# Nanobody substitutions against an ABM domain protein

The target is an ABM domain-containing protein from Campylobacterales, and the sequence here may be just one domain of it. The binding site spans helices, strands and a connecting loop, mixing hydrophobic and polar side chains.

Target sequence: MKNIVIVASIKVKEAFKDEVYNELLKLHKATHEFDEGCIQYDLHKDLSDENSFTFVETWENAEFLSKHEEKEHFKTFVSNIDGKIENLNIQKLEKLDI

Starting binder, a 123-residue nanobody: QLQLVESGGGLVQAGGSLRLSCTASGFTYLMGWFRQGPGKEREFVASIELLTGETNYADSVKGRFTISRDNAKNTLYLQMNSLKSEDTAVYYCAAVGFYLATNPTSWEGYEYWGKGTRVTVSS

The predicted pose of the binder on its target:
């Protein structure tokens, strides 16, 4: 069973940037603390767009990723940022053995 | 297993209005309405994304149907106005989680489905 890599890019509405950033920090901390199967969960700022942030994630398998999105801290994050996001792009990737 | 339960279907005269509801048993990110008329394939009606609030509508329903969502009640709505006989169909609520949401207008992009609620528009 192969690890799943996620690249999730979020463009935040400018008026909500500080508020959403705080929610991203809470999600980052809670995911590291509580989510089984999380191998990598790194938050990045976009060097070309001050309102954009990217999570680079690695999960042991799809089951753990599914459990992550069912966690209360994930649901709370989504609820708290609802309507405050301009754009969301998610890539689901498998690392090649080369 | 996420469950979706539709309600609000019924018989209505052309030009009338009807409001459909769909309650989800758990977390959803992308939700939508699809419909299947007699002898037809399932077709997209409308969708709404949680975080962005982005909506999409099939051309056939634009200006007549409005999709909305009540996050506190975990409930999706479809307000259908100016109904026509061609709107007669079984309407299905559909949903998919955050990491699998890729194509809001294709039925193949949705993981969970309700059993449907029937709407009949009489002339």
């Amino acid at each position: 069973m192969k690890n799943i890599v996620i690249v999730a890019s979020i463009k935040v509405k400018e008026a909500f940037k500080d508020e959403v950033y705080n929610e991203l920090l809470k999600l980052h901390k809670a995911t590291h603390e509580f989510d089984e199967g999380c191998i990598q969960y790194d938050l990045h700022k976009d060097l070309s767009d001050e309102n954009s942030f990217t999570f680079v994630e690695t999960w042991e398998n799809a089951e753990f990723l599914s459990k992550h999105e069912e966690k209360e801290h994930f649901k709370t994050f989504v609820s708290n940022i609802d309507g405050k996001i301009e754009n969301l792009n998610i890539q689901k990737l498998e690392k090649l053995d080369i | 297993q996420l469950q979706l339960v539709e309600s609000g279907g019924g018989l209505v005269q052309a030009g009338g209005s009807l409001r459909l509801s769909c309650t989800a048993s758990g977390f959803t990110y992308l939700m939508g309405w699809f419909r299947q008329g007699p002898g037809k394939e399932r077709e997209f009606v409308a969708s709404i994304e949680l975080l962005t609030g982005e909506t999409n509508y099939a051309d056939s329903v634009k200006g007549r149907f409005t999709i909305s969502r009540d996050n506190a009640k975990n409930t999706l709505y479809l307000q259908m106005n100016s109904l026509k006989s061609e709107d007669t169909a079984v309407y299905y609520c559909a949903a998919v989680g955050f990491y699998l949401a890729t194509n809001p207008t294709s039925w193949e992009g949705y993981e969970y489905w309700g059993k449907g609620t029937r709407v009949t528009v009489s002339s």

Every structure and outcome here is computed, with no binding measurement behind it. Numbering runs sequentially along each chain and follows no antibody scheme.

Each mutant is compared with the working design, the best so far, which at first is the starting nanobody. All substitutions are in the binder.

## Leu51Tyr

Is predicted binding up, down or flat after Leu51Tyr?

Sharply down. Leu51 nestles against the target's Val78, Ile81, Asp82 and Ile85 and shares a backbone hydrogen bond with Gly83. The mutant cannot be placed reliably, so crowding by the larger ring is only an inference.

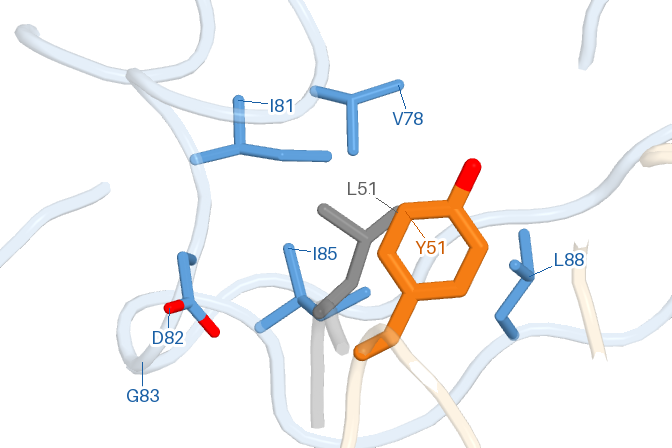
Leu51Tyr beside target Val78, Ile81, Asp82 and Ile85, with the old side chain gray, the new one orange and target residues blue. Here and below, any dashes link polar atoms that lie close in one sampled model; the text counts only contacts that most of the models share.

## Phe27Val and Tyr29Ser

Do Phe27Val and Tyr29Ser leave the target more firmly bound?

No, about as firmly in the prediction, and neither is kept. Val27 retains phenylalanine's contacts with target Phe74, Lys75 and Val78 and adds a backbone hydrogen bond to Glu69, while Ser29 gives up target Leu88. Binder Ser25 gains hydrogen bonds and Leu51 loses one, so gains and losses may cancel.

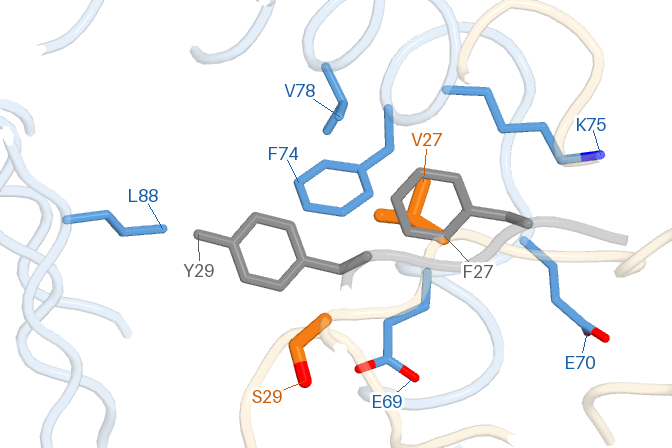
Phe27Val and Tyr29Ser with target Glu69, Phe74, Lys75, Val78 and Leu88.

## Tyr99Phe

How would Tyr99Phe change engagement with the target?

It weakens predicted engagement. Tyr99 sits among the target's Ile6, Leu65, Glu69 and Phe74 and hydrogen-bonds to Glu57 and His68. Phenylalanine lacks the hydroxyl for those bonds, a likely cause, although the mutant's position on the target is uncertain.

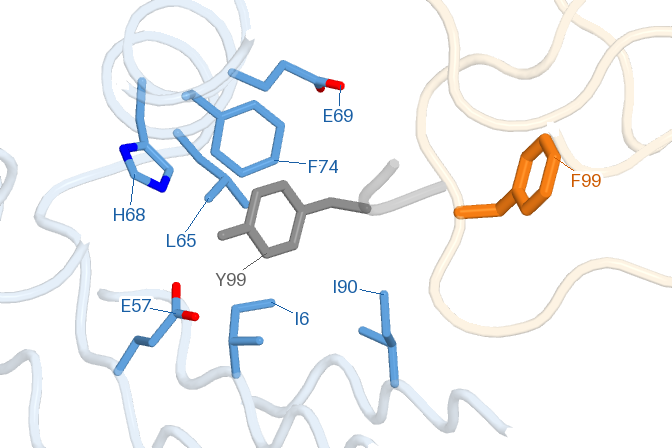
Tyr99Phe laid onto the working design's pose, with target Ile6, Glu57, His68 and Phe74.

## Thr52Phe and Leu100Phe

How do Thr52Phe and Leu100Phe change affinity?

They are predicted to raise it, and both enter the working design. Phe52 keeps threonine's contacts with target Ile85 and Asn87 and adds Glu86 and Leu88. Where Leu100 only grazes target Lys92, Phe100 lies along the helix at Ala62, Leu65, Ser66 and Glu69. The added packing may outweigh hydrogen bonds lost by binder Leu51 and Asn71, but this pair cannot show which substitution helps.

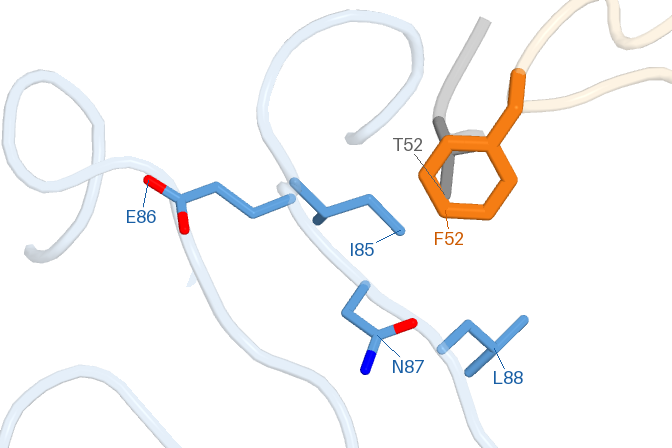
Thr52Phe with target Ile85, Glu86, Asn87 and Leu88.

## Leu51Val

Would swapping the working design for the Leu51Val mutant improve it?

No, it is a predicted setback. Leu51 here touches target Val78 and Ile81. Valine loses Val78, though it gains Ile85 and backbone hydrogen bonds with Asp82 and Gly83. Binder Phe100 also loses most of its helix contacts, suggesting that the shorter side chain shifts how the nanobody sits.

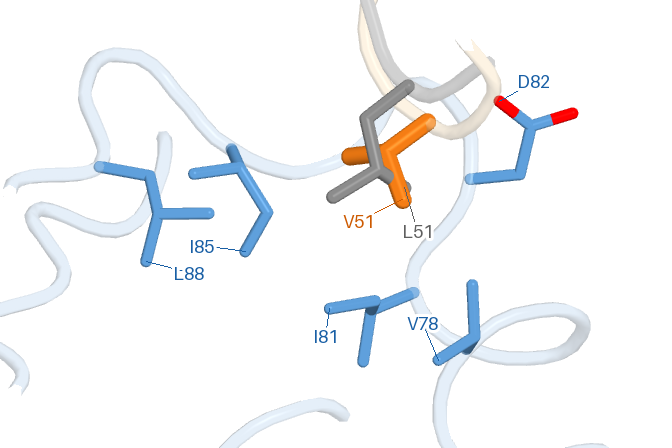
Leu51Val with target Val78, Ile81, Asp82 and Ile85.

## Phe52Leu

Does predicted binding go up, go down or stay flat with Phe52Leu?

It goes up, and Leu52 is carried forward. Leucine keeps target Ile85 and Asn87 but drops the ring's contacts with Glu86 and Leu88, while binder Phe100 loses target Ala62. These losses do not explain the gain.

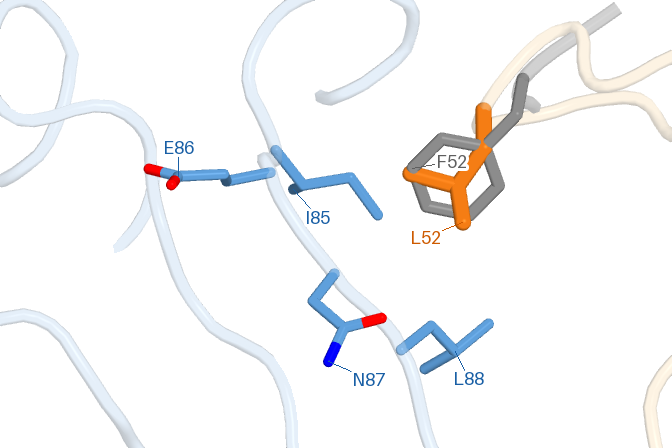
Phe52Leu with target Ile85, Glu86, Asn87 and Leu88.

## Phe98Trp

Is the target held more firmly with Phe98Trp?

No, the predicted hold is far weaker. Phe98 rests against target Phe74, Leu88 and Ile90, and its backbone hydrogen-bonds to Glu69. No dependable arrangement emerges for the mutant, whose double ring may be too bulky for this hydrophobic patch.

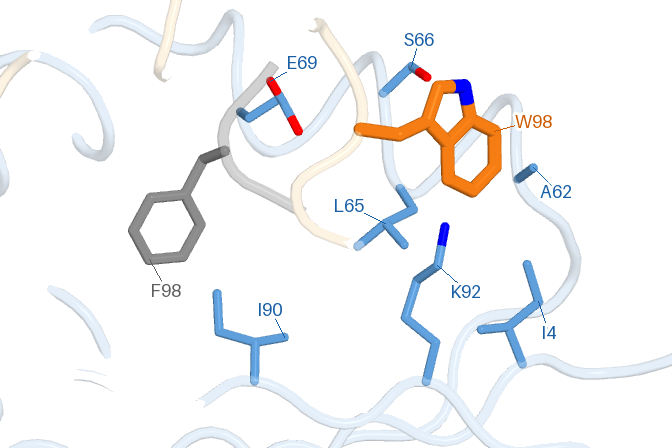
Phe98Trp laid onto the working design's pose, with target Leu65, Glu69, Ile90 and Lys92.

## Phe98Leu

What would Phe98Leu do to engagement with the target?

It strengthens modelled engagement and joins the working design. Leucine gives up target Phe74 but keeps Leu88, Ile90 and the backbone bond to Glu69. Binder Phe27 gains contact with target Glu69 and a backbone hydrogen bond to Glu70, and binder Tyr29 regains target Leu88. The smaller side chain may let its neighbours settle closer.

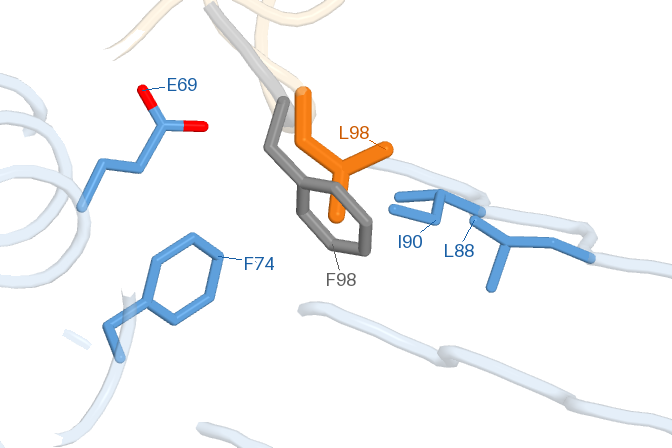
Phe98Leu with target Glu69, Phe74, Leu88 and Ile90.

## Gly26Asp

How does Gly26Asp affect affinity?

It is expected to lower it. Gly26 only brushes target Glu70, whereas aspartate forms a salt bridge with target Lys75. Next door, however, binder Phe27 loses target Glu69, Phe74 and its bond to Glu70. The new charge pair seems not to repay that disturbance.

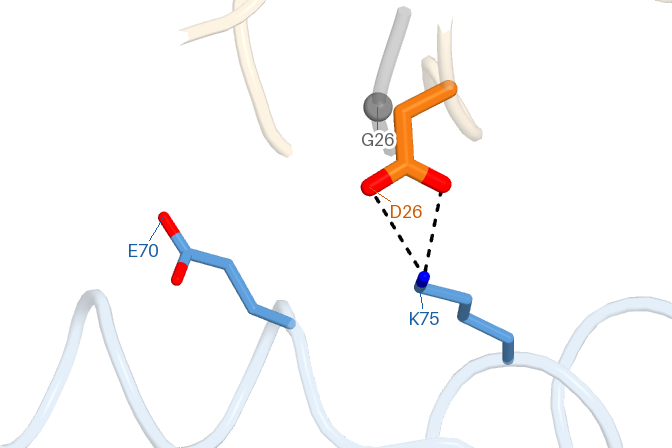
Gly26Asp with target Glu70 and Lys75.

## Leu51Trp

Would the Leu51Trp mutant improve on the working design?

No, it is a large predicted setback. Tryptophan keeps leucine's contacts, adds target Phe77 and Leu88, and hydrogen-bonds to the Val78 backbone. Yet binder Leu50 comes off target Val78, and binder Phe27 loses target Glu69 and Glu70. The large ring may make room by displacing other parts of the interface.

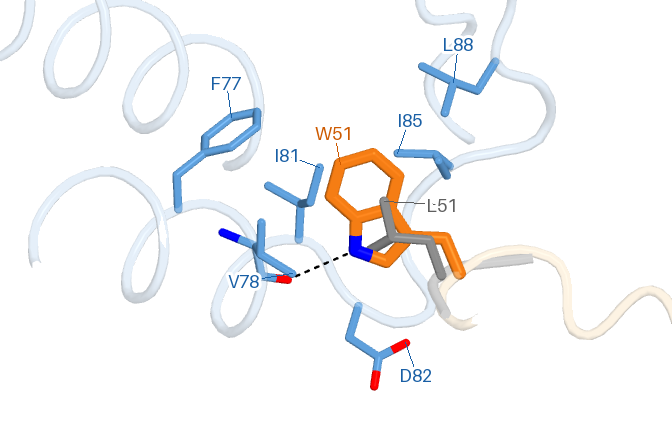
Leu51Trp with target Phe77, Val78, Ile81, Ile85 and Leu88.

## Tyr99Phe in the updated design

Up, down or flat: where does Tyr99Phe take predicted binding now?

Down again. The ring keeps its contacts with target Ile6, Leu65, His68, Glu69, Phe74 and Ile90, and the backbone still bonds to Glu69 and Lys92. The hydrogen bonds to Glu57 and His68 vanish, which points to the hydroxyl's value, although binder Phe27 also loses its bond to target Glu70.

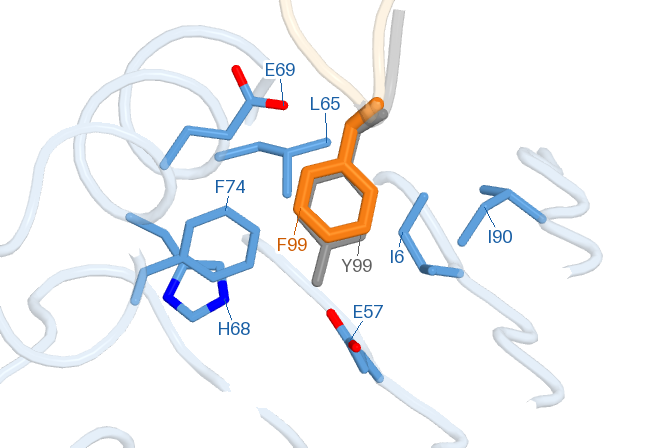
Tyr99Phe with target Glu57, Leu65, His68, Phe74 and Ile90.

## Leu50Trp and Thr105Ser

Do Leu50Trp and Thr105Ser give a firmer grip on the target?

No, the computed grip is much looser. Trp50 touches target Val78 as leucine does, and neither residue at binder position 105 makes a lasting contact. Binder Phe27 loses its bond to target Glu70, and binder Phe100 loses target Glu69. These modest changes hardly explain so large a drop, and neither substitution can be singled out.

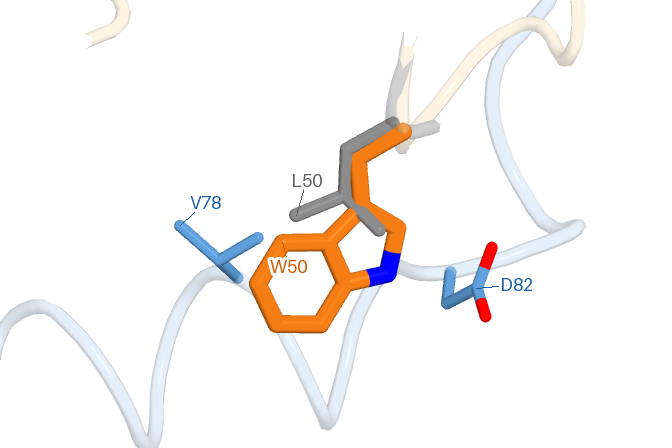
Leu50Trp with target Val78 and Asp82.

## Leu52Gly and Leu98Ile

How would Leu52Gly and Leu98Ile alter engagement?

They greatly weaken predicted engagement. Leu52 covers target Ile85 and Asn87, and Leu98 covers target Leu88 and Ile90, but the mutant has no trustworthy placement to compare. Glycine removes a side chain and isoleucine branches closer to the backbone, so either or both could spoil the fit.

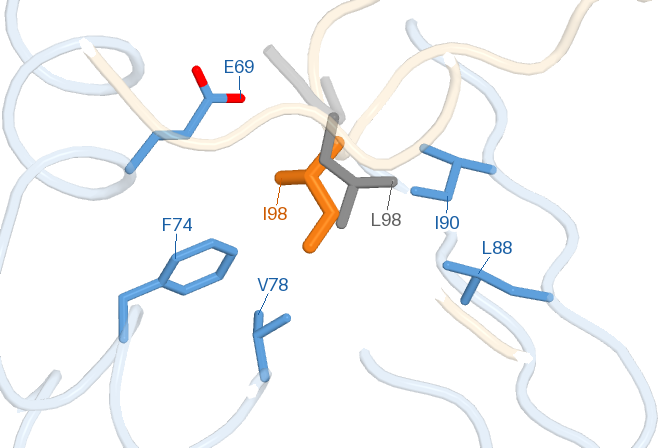
Leu98Ile with target Glu69, Phe74, Leu88 and Ile90.

## Tyr99Leu

What does Tyr99Leu do to affinity?

It is predicted to lower it steeply. Leucine has neither tyrosine's hydroxyl for target Glu57 and His68 nor its flat ring for Ile6, Leu65 and Phe74. Losing both plausibly costs more than losing the hydroxyl alone, though the mutant's contacts cannot be read with confidence.

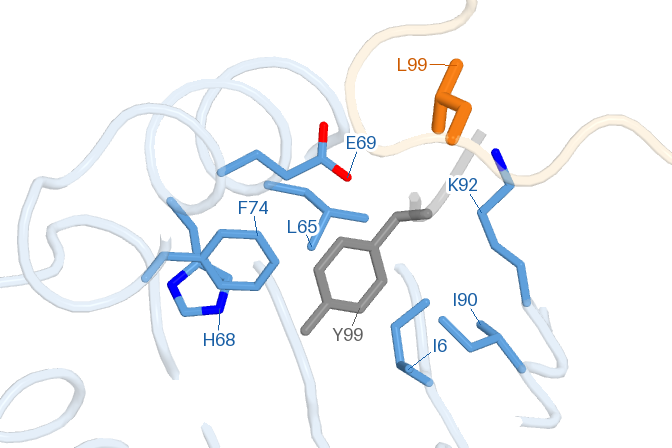
Tyr99Leu laid onto the working design's pose, with target Ile6, Leu65, His68 and Phe74.

## Tyr99Trp

Would trading the working design for the Tyr99Trp mutant be a step forward?

No, it is a long step back in the prediction. Tryptophan keeps tyrosine's hydrophobic partners and hydrogen-bonds to target Glu69, but loses Glu57 and His68. Binder Leu98 also leaves target Leu88, and binder Phe100 leaves target Leu65 and Ser66. The larger ring appears to unsettle the loop.

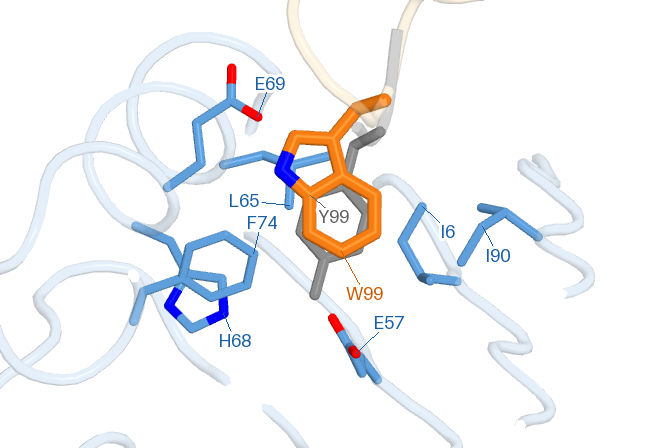
Tyr99Trp with target Glu57, Leu65, His68, Glu69 and Phe74.

## Phe27Lys

After Phe27Lys, is modelled binding up, down or flat?

Far down. Phe27 lies against target Glu69, Phe74, Lys75 and Val78, with a backbone bond to Glu70, whereas lysine finds no stable partner. Binder Phe100 also loses target Ala62 and Glu69. A charged side chain probably suits this partly hydrophobic surface poorly, especially beside the target's Lys75.

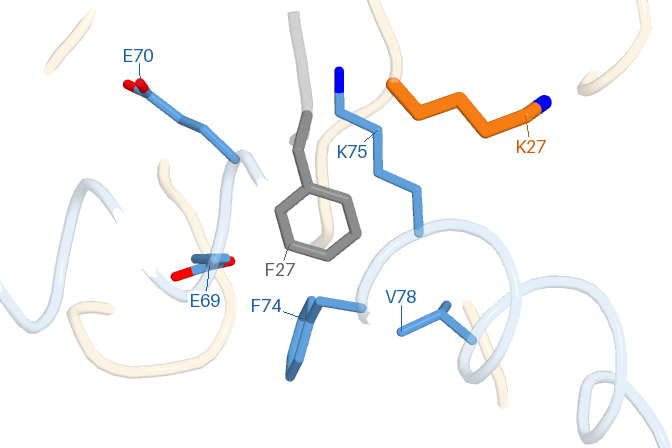
Phe27Lys with target Glu69, Glu70, Phe74, Lys75 and Val78.

## Phe100Leu

Does Phe100Leu leave the target more firmly bound than the working design does?

No, far less firmly, as computed. Restoring leucine trades the ring's contacts with target Ala62, Leu65, Ser66 and Glu69 for contact with Lys92. This isolates one half of the earlier paired substitution and indicates that Phe100 matters in its own right, probably by covering the helix.

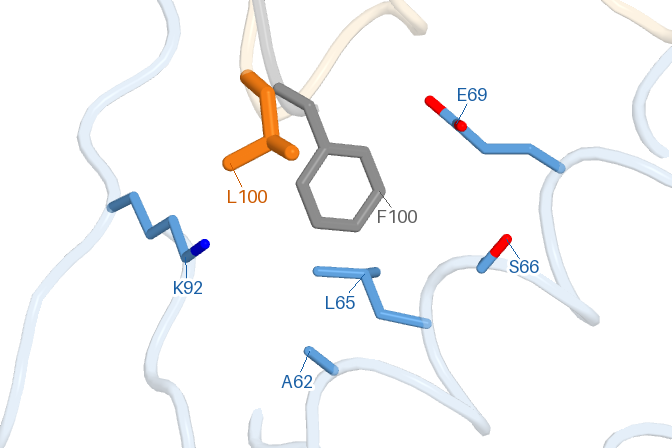
Phe100Leu with target Ala62, Leu65, Ser66, Glu69 and Lys92.

## Thr52Leu, Phe98Leu and Leu100Phe together

The best design overall carries these three substitutions, with position 52 reaching leucine by way of phenylalanine. It is predicted to bind far better than the starting nanobody, and its interface is modelled with confidence.

Final sequence: QLQLVESGGGLVQAGGSLRLSCTASGFTYLMGWFRQGPGKEREFVASIELLLGETNYADSVKGRFTISRDNAKNTLYLQMNSLKSEDTAVYYCAAVGLYFATNPTSWEGYEYWGKGTRVTVSS

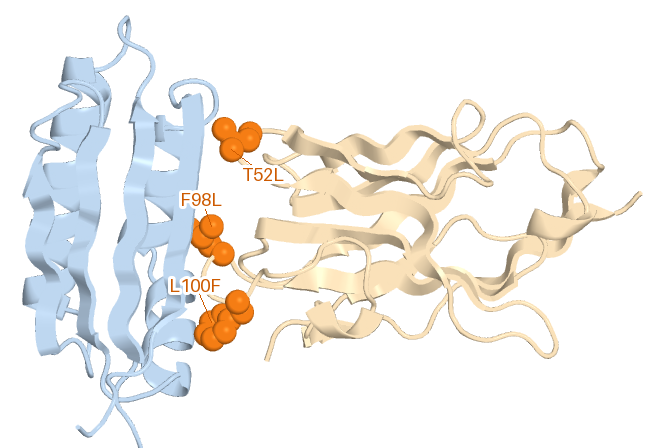
The final complex, with the target pale blue, the binder pale orange and side chains that differ from the start as orange spheres.

## What does this target want from a binder?

The predictions favor an interface built around binder positions 98 to 100. Tyr99 pairs a ring for hydrophobic packing with a hydroxyl for target Glu57 and His68, and phenylalanine, leucine and tryptophan all fall short. Position 100 prefers phenylalanine to leucine along the target helix. Position 98 prefers leucine to either aromatic tried against target Leu88 and Ile90.

Binder Leu51 suits the patch around target Val78, Ile81 and Ile85 better than the smaller or larger alternatives tried, and leucine beats phenylalanine at binder position 52. Position 27 appears to need a hydrophobic side chain for target Phe74 and Val78: phenylalanine serves, and valine is tolerated alongside Tyr29Ser.

The predictions argue against large rings at binder position 51, tryptophan at 98, aspartate at 26 and lysine at 27. Leu50Trp with Thr105Ser and Leu52Gly with Leu98Ile are disfavored as pairs. Overall, they favor side chains that fit while preserving the rest of the interface, since extra contacts at one position often come with losses at another.